Side-chain chemistry of a nanobody against a DUF309 protein

How can one binder satisfy a surface where charged side chains lie among hydrophobic ones? The largely helical site on the DUF309 domain-containing protein from Nautiliaceae poses this problem. Covering nonpolar groups is generally favorable, but covering a charge strips away its water, a cost that a well-placed polar partner must repay.

Target sequence: MNEFEKYKQYIINGQYFEAHEVLEEVWQELRKTDDEIQWAYKGLINAAVAMELKKRKRKEEVYKMVWGNFEKYRKFYELSEEIKKTAEFAEKYKPF

Starting nanobody: EVQLVESGGGLVQAGGSLRLSCVASGIDVEDSIMAWYRQPPGNERDWVATILDGDTYYADSVKGRFTVSRDNAKNTLYLQMNSLEPEDTATYYCWDIERFIWGQGTLVTVSS

Structure prediction before any mutation:
Amino acid sequence: MNEFEKYKQYIINGQYFEAHEVLEEVWQELRKTDDEIQWAYKGLINAAVAMELKKRKRKEEVYKMVWGNFEKYRKFYELSEEIKKTAEFAEKYKPF
Amino acid sequence: EVQLVESGGGLVQAGGSLRLSCVASGIDVEDSIMAWYRQPPGNERDWVATILDGDTYYADSVKGRFTVSRDNAKNTLYLQMNSLEPEDTATYYCWDIERFIWGQGTLVTVSS
Repeated sequence: MNEFEKYKQYIINGQYFEAHEVLEEVWQELRKTDDEIQWAYKGLINAAVAMELKKRKRKEEVYKMVWGNFEKYRKFYELSEEIKKTAEFAEKYKPF
Repeated sequence: EVQLVESGGGLVQAGGSLRLSCVASGIDVEDSIMAWYRQPPGNERDWVATILDGDTYYADSVKGRFTVSRDNAKNTLYLQMNSLEPEDTATYYCWDIERFIWGQGTLVTVSS
């Protein structure tokens, strides 16, 4: 399975921390470059973080702020069809 | 390895000011969602402030008195606390929201 398939499977299982880790590993290398795709990874990571914050019973204000960052990077999800579909999937798990 | 180290806590009289620092290693604060939390004696940790892509957010109880900022060259997060009240007495923690990493905390005691 590629990282986006793993991300989605982890989210289905309620393993939001693991979902963010899968993409974080790739993002750490991407952030060393000028490739705009890094912001798509950052957005998807933040969606999973927001889900995990709610699971950990953090304040709604906090995970809403993090989810807002996922929304902020929306233009970058068009960079690939796979990323676009992954973002649409993540939207179904909006934690508020 | 990500590490966060808070400092600057201490004893201060009501109405006074303190500036807390959180020095980060293993991450860049510029690229992170960073927050300050506090834990008053005998209570749960409570959100204080967040800095996200240069935007700042504050709990109602500290608005207008506290300011979160960062110095990217020093990889350091700050919390400027003004007009301190006894109710601000707590251990203050910085937190990397995205990596779920806490610092060790720094104690602030505000006396009347």

Residues are numbered sequentially along each chain, with no antibody numbering scheme. At the start, the binder's CDR1 loop sets D28 and D31 against the target's R31. CDR2 and the nearby framework lie along the target's helical stretch from E61 to Y73, while CDR3 meets both polar target residues, such as K42 and N46, and hydrophobic ones, such as F17 and L53.

All structures and outcomes here are computed rather than measured, each effect resting on how a structure prediction model scores the interface. Every mutant is made from the best binder so far, the incumbent, and compared with it.

1. Problem: What happens when S32Y in CDR1 is combined with F100M in CDR3? Solution: The mutant is a far better predicted binder and becomes the incumbent. S32 has no steady target contact, whereas the longer Y32 hydrogen bonds to the target's E24 and Q28 and rests against W27. M100 keeps phenylalanine's contacts with the target's F17, V49, E52, L53 and R56, losing only H20. The tyrosine's new reach is a plausible source of the gain, but neither replacement is tested alone.

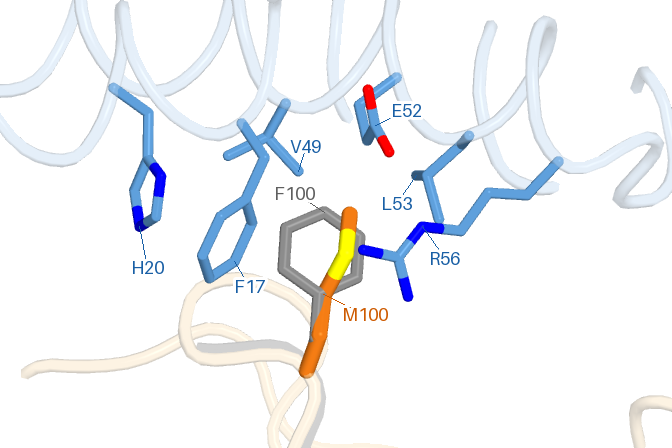
F100M is shown with the old side chain in gray, the new one in orange and the target's F17, H20, V49, E52, L53 and R56 in blue. Only one of the repeated predictions is pictured each time, with dashes for its possible hydrogen bonds; the description keeps to bonds found in a majority of the models.

2. Problem: How does E98D, which shortens an acid in CDR3, affect the complex? Solution: Predicted affinity is far lower. In the incumbent, E98 forms a salt bridge with the target's K42 and hydrogen bonds to N46, while a backbone hydrogen bond links it to H20. The mutant cannot be placed reliably, so its contacts are unknown. Aspartate keeps the charge, which suggests that reach matters here.

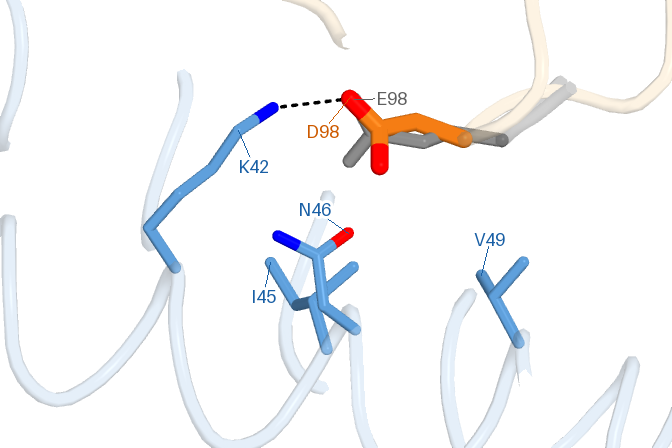
E98D is shown beside the target's K42, I45, N46 and V49.

3. Problem: What follows from L52I, which moves a side-chain branch in CDR2? Solution: This mutant scores above the incumbent and takes its place. L52 lies against the target's N69, whereas I52 meets M65, already a partner of the binder's W47, T50 and Y57. The two isomers are similarly hydrophobic, so the gain probably comes from shape, perhaps a neater fit around the methionine.

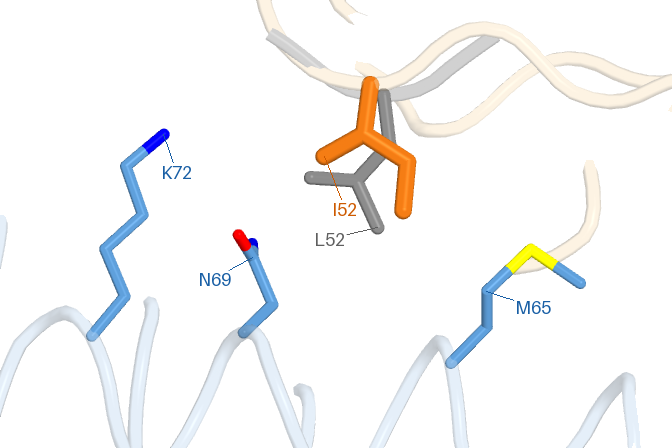
L52I appears with the target's M65, N69 and K72.

4. Problem: How do I52L in CDR2 and I97L in CDR3 fare together? Solution: They give a poorer predicted binder. L52 touches the target's N69 as well as M65, and L97 adds the target's V66 to the existing L53 contact. Elsewhere, binder I33 loses target N69 and binder W95 loses target L53. The decline fits the earlier preference for isoleucine over leucine at 52, though I97L may contribute.

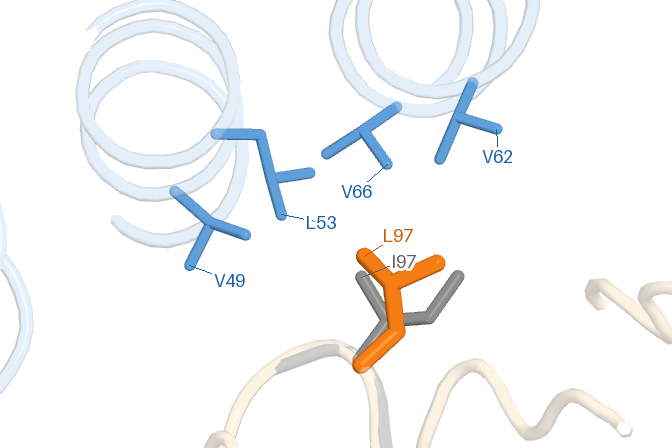
I97L is drawn among the target's V49, L53, V62 and V66.

5. Problem: What does R99K, an exchange of one basic residue for another in CDR3, do? Solution: It is predicted to destabilize the complex. R99 only grazes the target's F17, E24 and Q28. K99 makes a salt bridge with E24, while binder I33 loses target N69. The contacts do not clearly explain the decline, although a new ion pair need not repay the cost of shedding water.

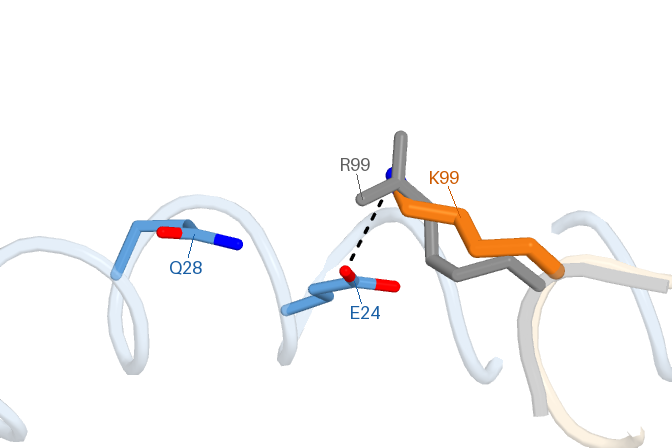
R99K is shown near the target's E24 and Q28.

6. Problem: What comes of D31L in CDR1 together with M100I? Solution: The pair is predicted to be severely damaging. L31 still touches the target's W27 and R31 and retains the backbone hydrogen bond to K42, but it cannot form aspartate's salt bridge with R31. I100 keeps the target's F17 and R56 while losing E52 and L53. Both the missing charge and isoleucine's shorter reach are plausible causes.

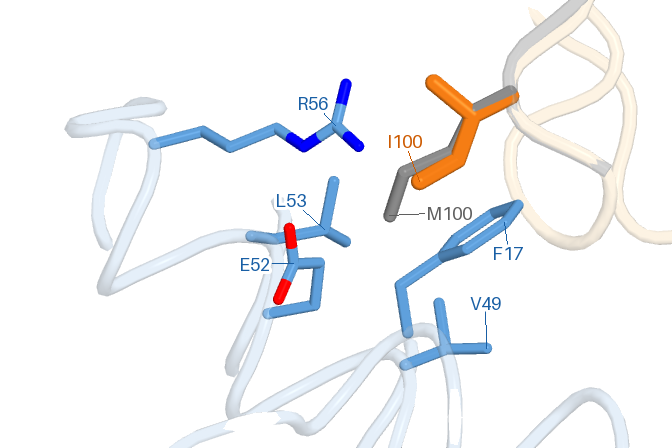
M100I appears with the target's F17, V49, E52, L53 and R56.

7. Problem: How does the design respond to Y57D in CDR2 and E98K in CDR3? Solution: It scores far below the incumbent. No trustworthy arrangement of the complex emerges, so only the old contacts offer clues. Y57D puts a charge where a ring lies on the target's M65, and E98K puts a positive group where an acid pairs with the target's K42. Either mismatch could be responsible.

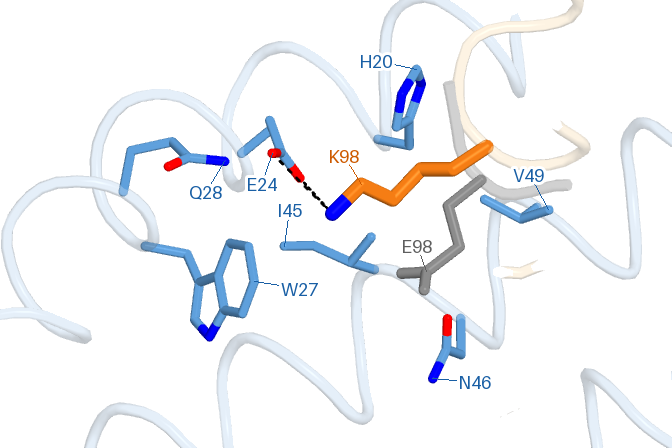
E98K is drawn with target residues including H20, E24, I45 and N46.

8. Problem: What is the effect of I52H with M100L? Solution: Predicted affinity is much lower. The more polar H52 trades nonpolar contact with the target's M65 for a hydrogen bond to N69, a target residue that binder I33 no longer touches. L100 meets the same target residues as methionine: F17, E52, L53 and R56. The visible changes point toward position 52, but leucine could fit less well even with the same neighbors.

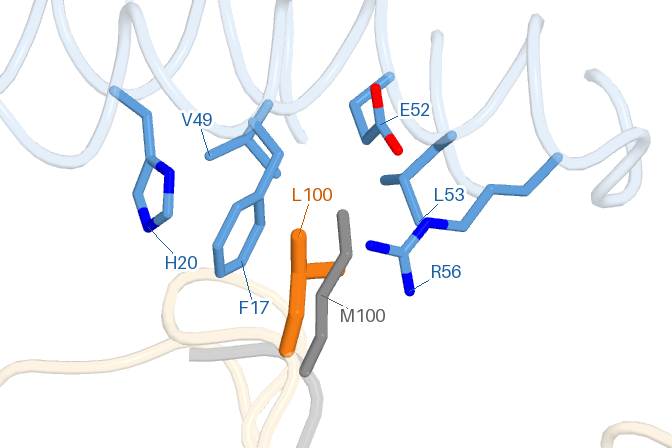
M100L is shown among the target's F17, H20, V49, E52, L53 and R56.

9. Problem: Where do I33F in CDR1 and I97M in CDR3 leave the design? Solution: It becomes a far poorer predicted binder. In the incumbent, I33 sits against the target's V66 and N69, and I97 against the target's L53. The mutant's placement is too uncertain to assign contacts. Since both replacements remain hydrophobic, size or shape is the likelier difficulty, at one position or both.

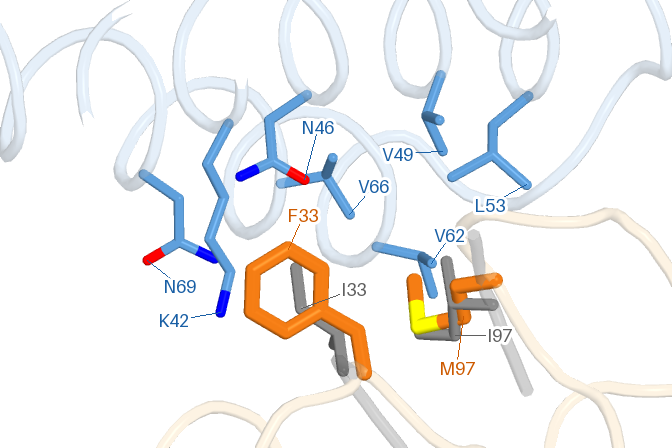
I33F and I97M appear with target residues including V49, L53, V66 and N69.

10. Problem: What results from pairing D31E with Y57T? Solution: The mutant scores below the incumbent. E31 preserves aspartate's interactions with the target: contact with W27, the salt bridge with R31 and the backbone hydrogen bond to K42. T57, like tyrosine, touches the target's M65. The partners are unchanged and so leave the result unexplained, though a longer acid may fit less comfortably and threonine may cover less surface.

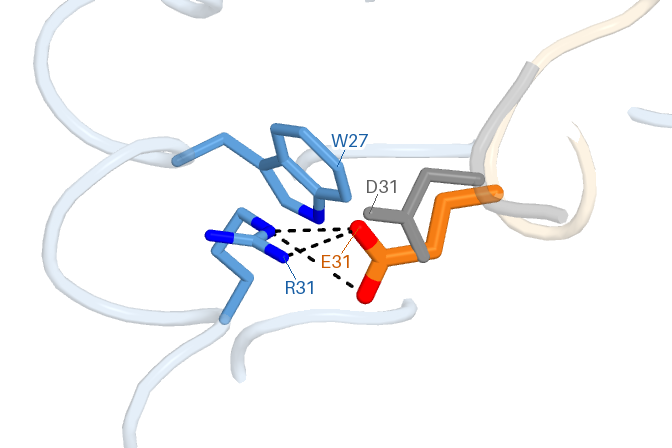
D31E is shown beside the target's W27 and R31.

11. Problem: What happens when I52M accompanies R99K? Solution: The pair is predicted to be tolerated, scoring about level with the incumbent, which stays. M52 reaches the target's N69 in addition to M65, and K99 again replaces arginine's glancing contacts with a salt bridge to target E24. Binder E98 gains target V49, while binder I33 loses N69. Because R99K alone is unfavorable in this same background, the flexible, nonpolar methionine appears to compensate.

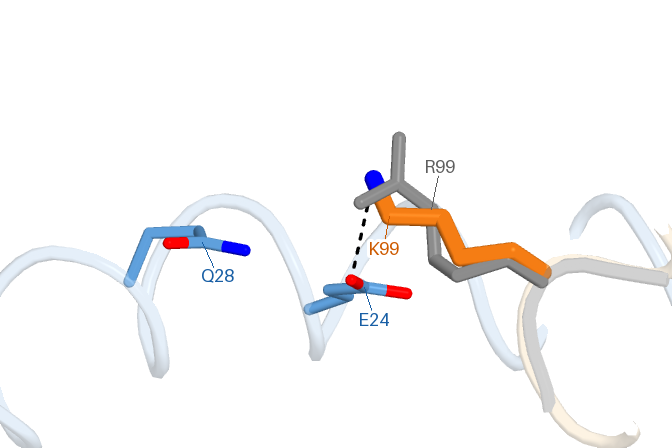
R99K is drawn with the target's E24 and Q28.

12. Problem: How do D31N and Y57K act in combination? Solution: They are predicted to destabilize the complex greatly. N31 resembles aspartate in size and retains the target's W27 and the backbone bond to K42, but the neutral amide loses the R31 salt bridge. K57 still lies against the target's M65, now with a charged chain in place of a ring. The lost ion pair, a poorer match to methionine, or both may account for the drop.

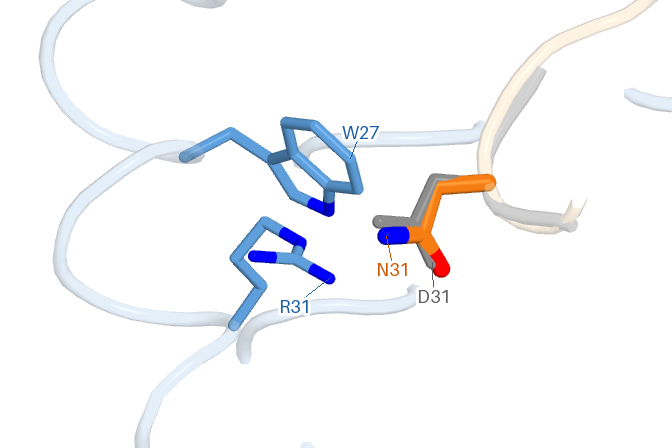
D31N appears next to the target's W27 and R31.

13. Problem: What does M100D, which adds an acid to CDR3, do on its own? Solution: Predicted affinity is far lower. D100 forms a salt bridge with the target's R56 but gives up methionine's contacts with F17, E52 and L53. Elsewhere, target N69 passes from binder I33 to I52, and binder W95 gains target R58. An ion pair apparently cannot substitute for nonpolar coverage of this patch.

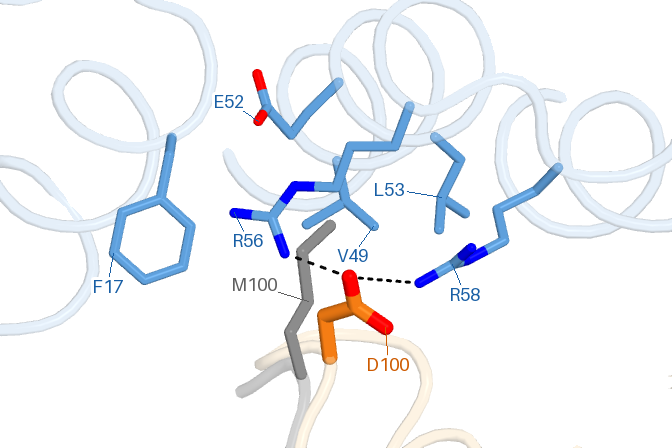
M100D is shown with the target's F17, V49, E52, L53, R56 and R58.

14. Problem: What comes of G54D in CDR2 together with W95F in CDR3? Solution: The mutant scores far above the incumbent, and both replacements are carried forward. Neither glycine nor aspartate at 54 touches the target consistently. The smaller F95 loses tryptophan's contact with target L53 and finds no steady substitute, and binder I33 loses target N69. These contacts do not explain the gain. Altered loop shape or longer-range attraction to the target's basic residues is conceivable, but neither replacement can be singled out.

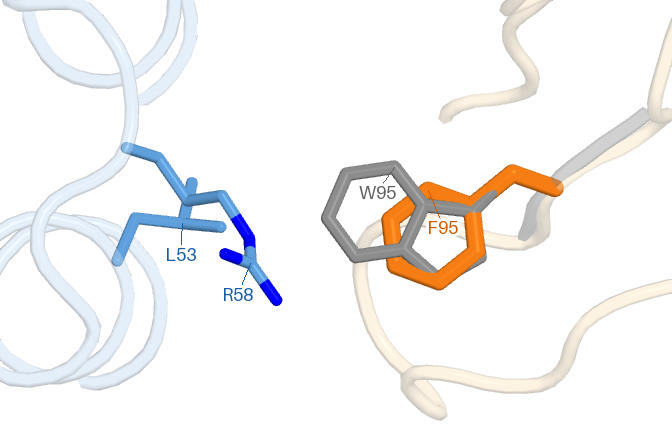
W95F is drawn near the target's L53 and R58.

15. Problem: How does the new incumbent respond to D31N and I52L? Solution: The result is a much poorer predicted binder. N31 keeps only the backbone hydrogen bond to the target's K42, losing both W27 and the R31 salt bridge. Residue 52 shifts from the target's M65 to N69, and binder R99 gains contact with target E24. Both replacements plausibly contribute, one by removing a charge and the other by undoing an earlier improvement.

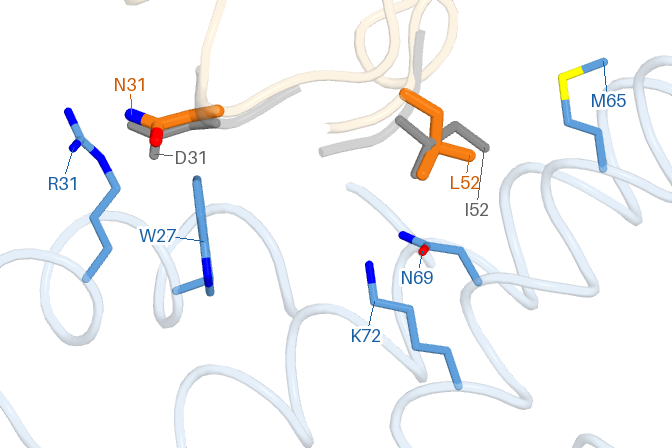
D31N and I52L appear with the target's W27, R31, M65, N69 and K72.

16. Problem: What follows from the neighboring replacements I97L and E98R? Solution: Together they are predicted to be highly damaging. L97 retains the target's L53. R98 keeps the backbone bond to target H20 and contact with V49, but exchanges K42 and N46 for a salt bridge with E24 and contact with I45. Target K42 loses its backbone bond with binder D31 and pairs with binder D53, while CDR2 gains the target's V66 and N69. The charge reversal seems to reorganize the polar network unfavorably, although its effect is not isolated.

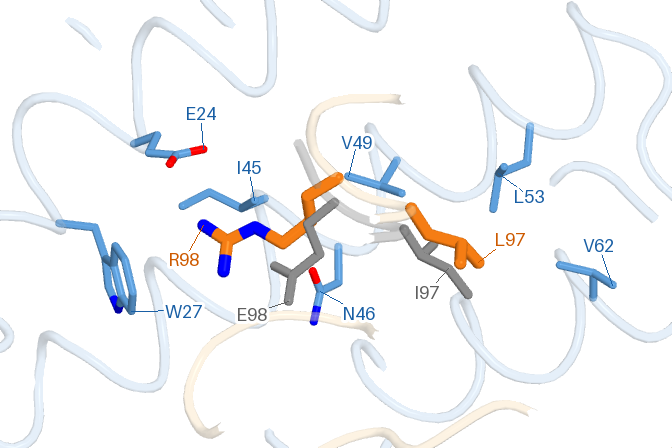
I97L and E98R are shown with target residues including E24, I45, N46, V49 and L53.

17. Problem: What do two valines, Y32V in CDR1 and D53V in CDR2, bring? Solution: This mutant scores far below the incumbent. Y32 hydrogen bonds to the target's E24 and Q28 and leans on E24 and W27, while D53 pairs with the target's K72. Valine's short, nonpolar side chain can supply neither polar interaction. That is a likely explanation, but the model finds no dependable placement in which to check it.

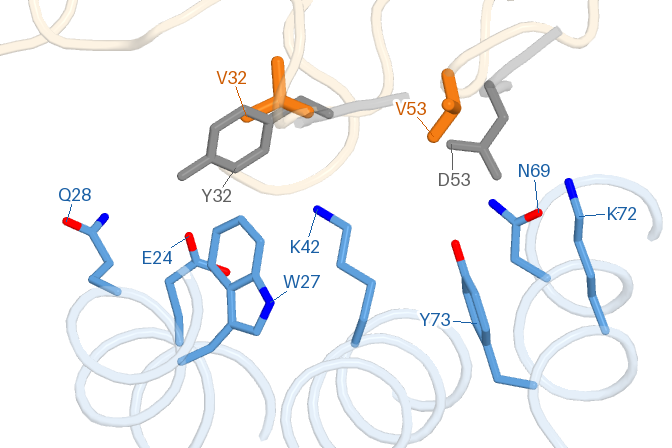
Y32V and D53V are drawn with target residues including E24, W27, Q28 and K72.

18. Problem: How does D28F in CDR1 fare alongside M100I? Solution: Predicted affinity is lower. F28 rests against the target's R31 where aspartate makes a salt bridge, and I100 again loses the target's E52 and L53 while keeping F17 and R56. Either loss could matter. The decline is milder than with D31L and M100I, hinting that the acid at 28 matters less than the one at 31, though the incumbents differ.

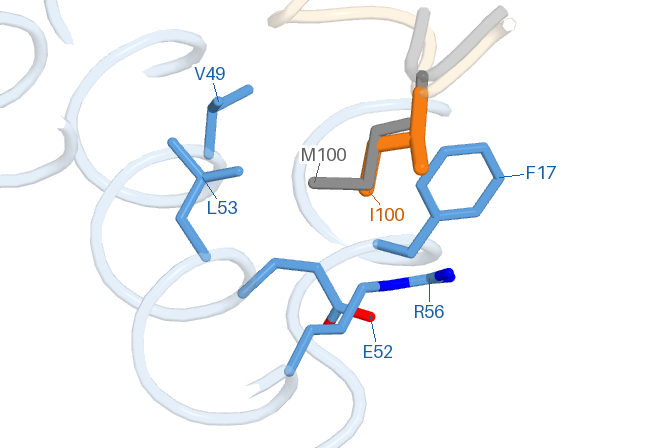
M100I is shown among the target's F17, V49, E52, L53 and R56.

19. Problem: What is the effect of Y32E with E98D? Solution: The pair is predicted to destabilize the complex severely. The mutant has no reliable modelled arrangement, so new contacts cannot be read. Y32E puts an acid where tyrosine meets the target's W27, Q28 and acidic E24, inviting repulsion. E98D shortens the side chain that reaches the target's K42 and N46. That replacement is very unfavorable alone in an earlier incumbent, so the share of Y32E is unknown.

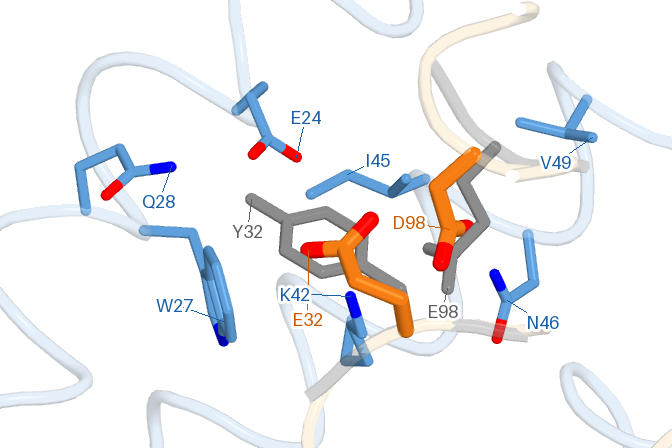
Y32E and E98D, laid onto the earlier design's pose, appear with target residues including E24, W27, Q28, K42 and N46.

The best design overall is mutant 14, which carries S32Y, L52I, G54D, W95F and F100M. It is a far better predicted binder than the starting nanobody, and its interface is modelled with confidence.

Final sequence: EVQLVESGGGLVQAGGSLRLSCVASGIDVEDYIMAWYRQPPGNERDWVATIIDDDTYYADSVKGRFTVSRDNAKNTLYLQMNSLEPEDTATYYCFDIERMIWGQGTLVTVSS

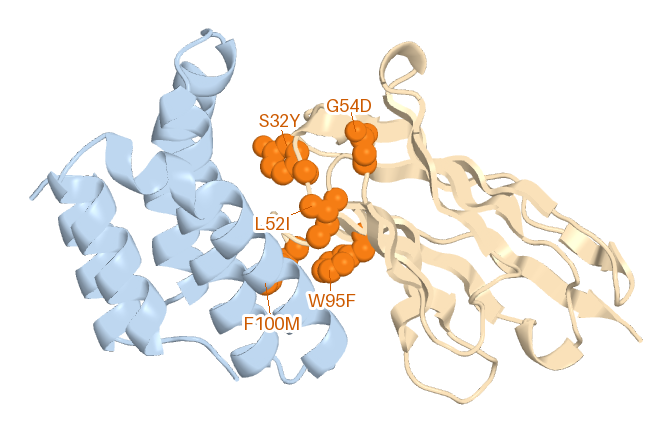
The whole final complex is shown with the target in pale blue, the binder in pale orange and the side chains that differ from the start as orange spheres.

What, then, does this target want from a binder? The predictions favor acids placed against its basic residues. The clearest case is the binder's E98, which reaches the target's K42 and N46 and for which even aspartate is a poor substitute. Binder D31 and D28 pair with target R31, and binder D53 with target K72, although the support for keeping them comes from double replacements. The same caution applies to tyrosine at binder position 32, which offers a ring to the target's W27 and hydrogen bonds to E24 and Q28.

On the nonpolar patches, the predictions favor methionine at binder position 100, spanning the target's F17, E52, L53 and R56. They favor isoleucine, or possibly methionine, at 52, joining the binder's W47, T50 and Y57 around target M65. Binder I33 and I97 cover the target's V66 and L53, respectively. Binder D54 and F95 are predicted to be advantageous as a pair, despite lacking steady target contacts.

The predictions argue against shortening the acid at binder position 98 or placing an acid at 100 and, on the evidence of paired replacements, against a positive charge at 98, a neutral residue at 31 or the loss of either tyrosine at 32 and 57. They also discourage adding a salt bridge for its own sake: R99K and M100D each create one, and each alone lowers predicted affinity.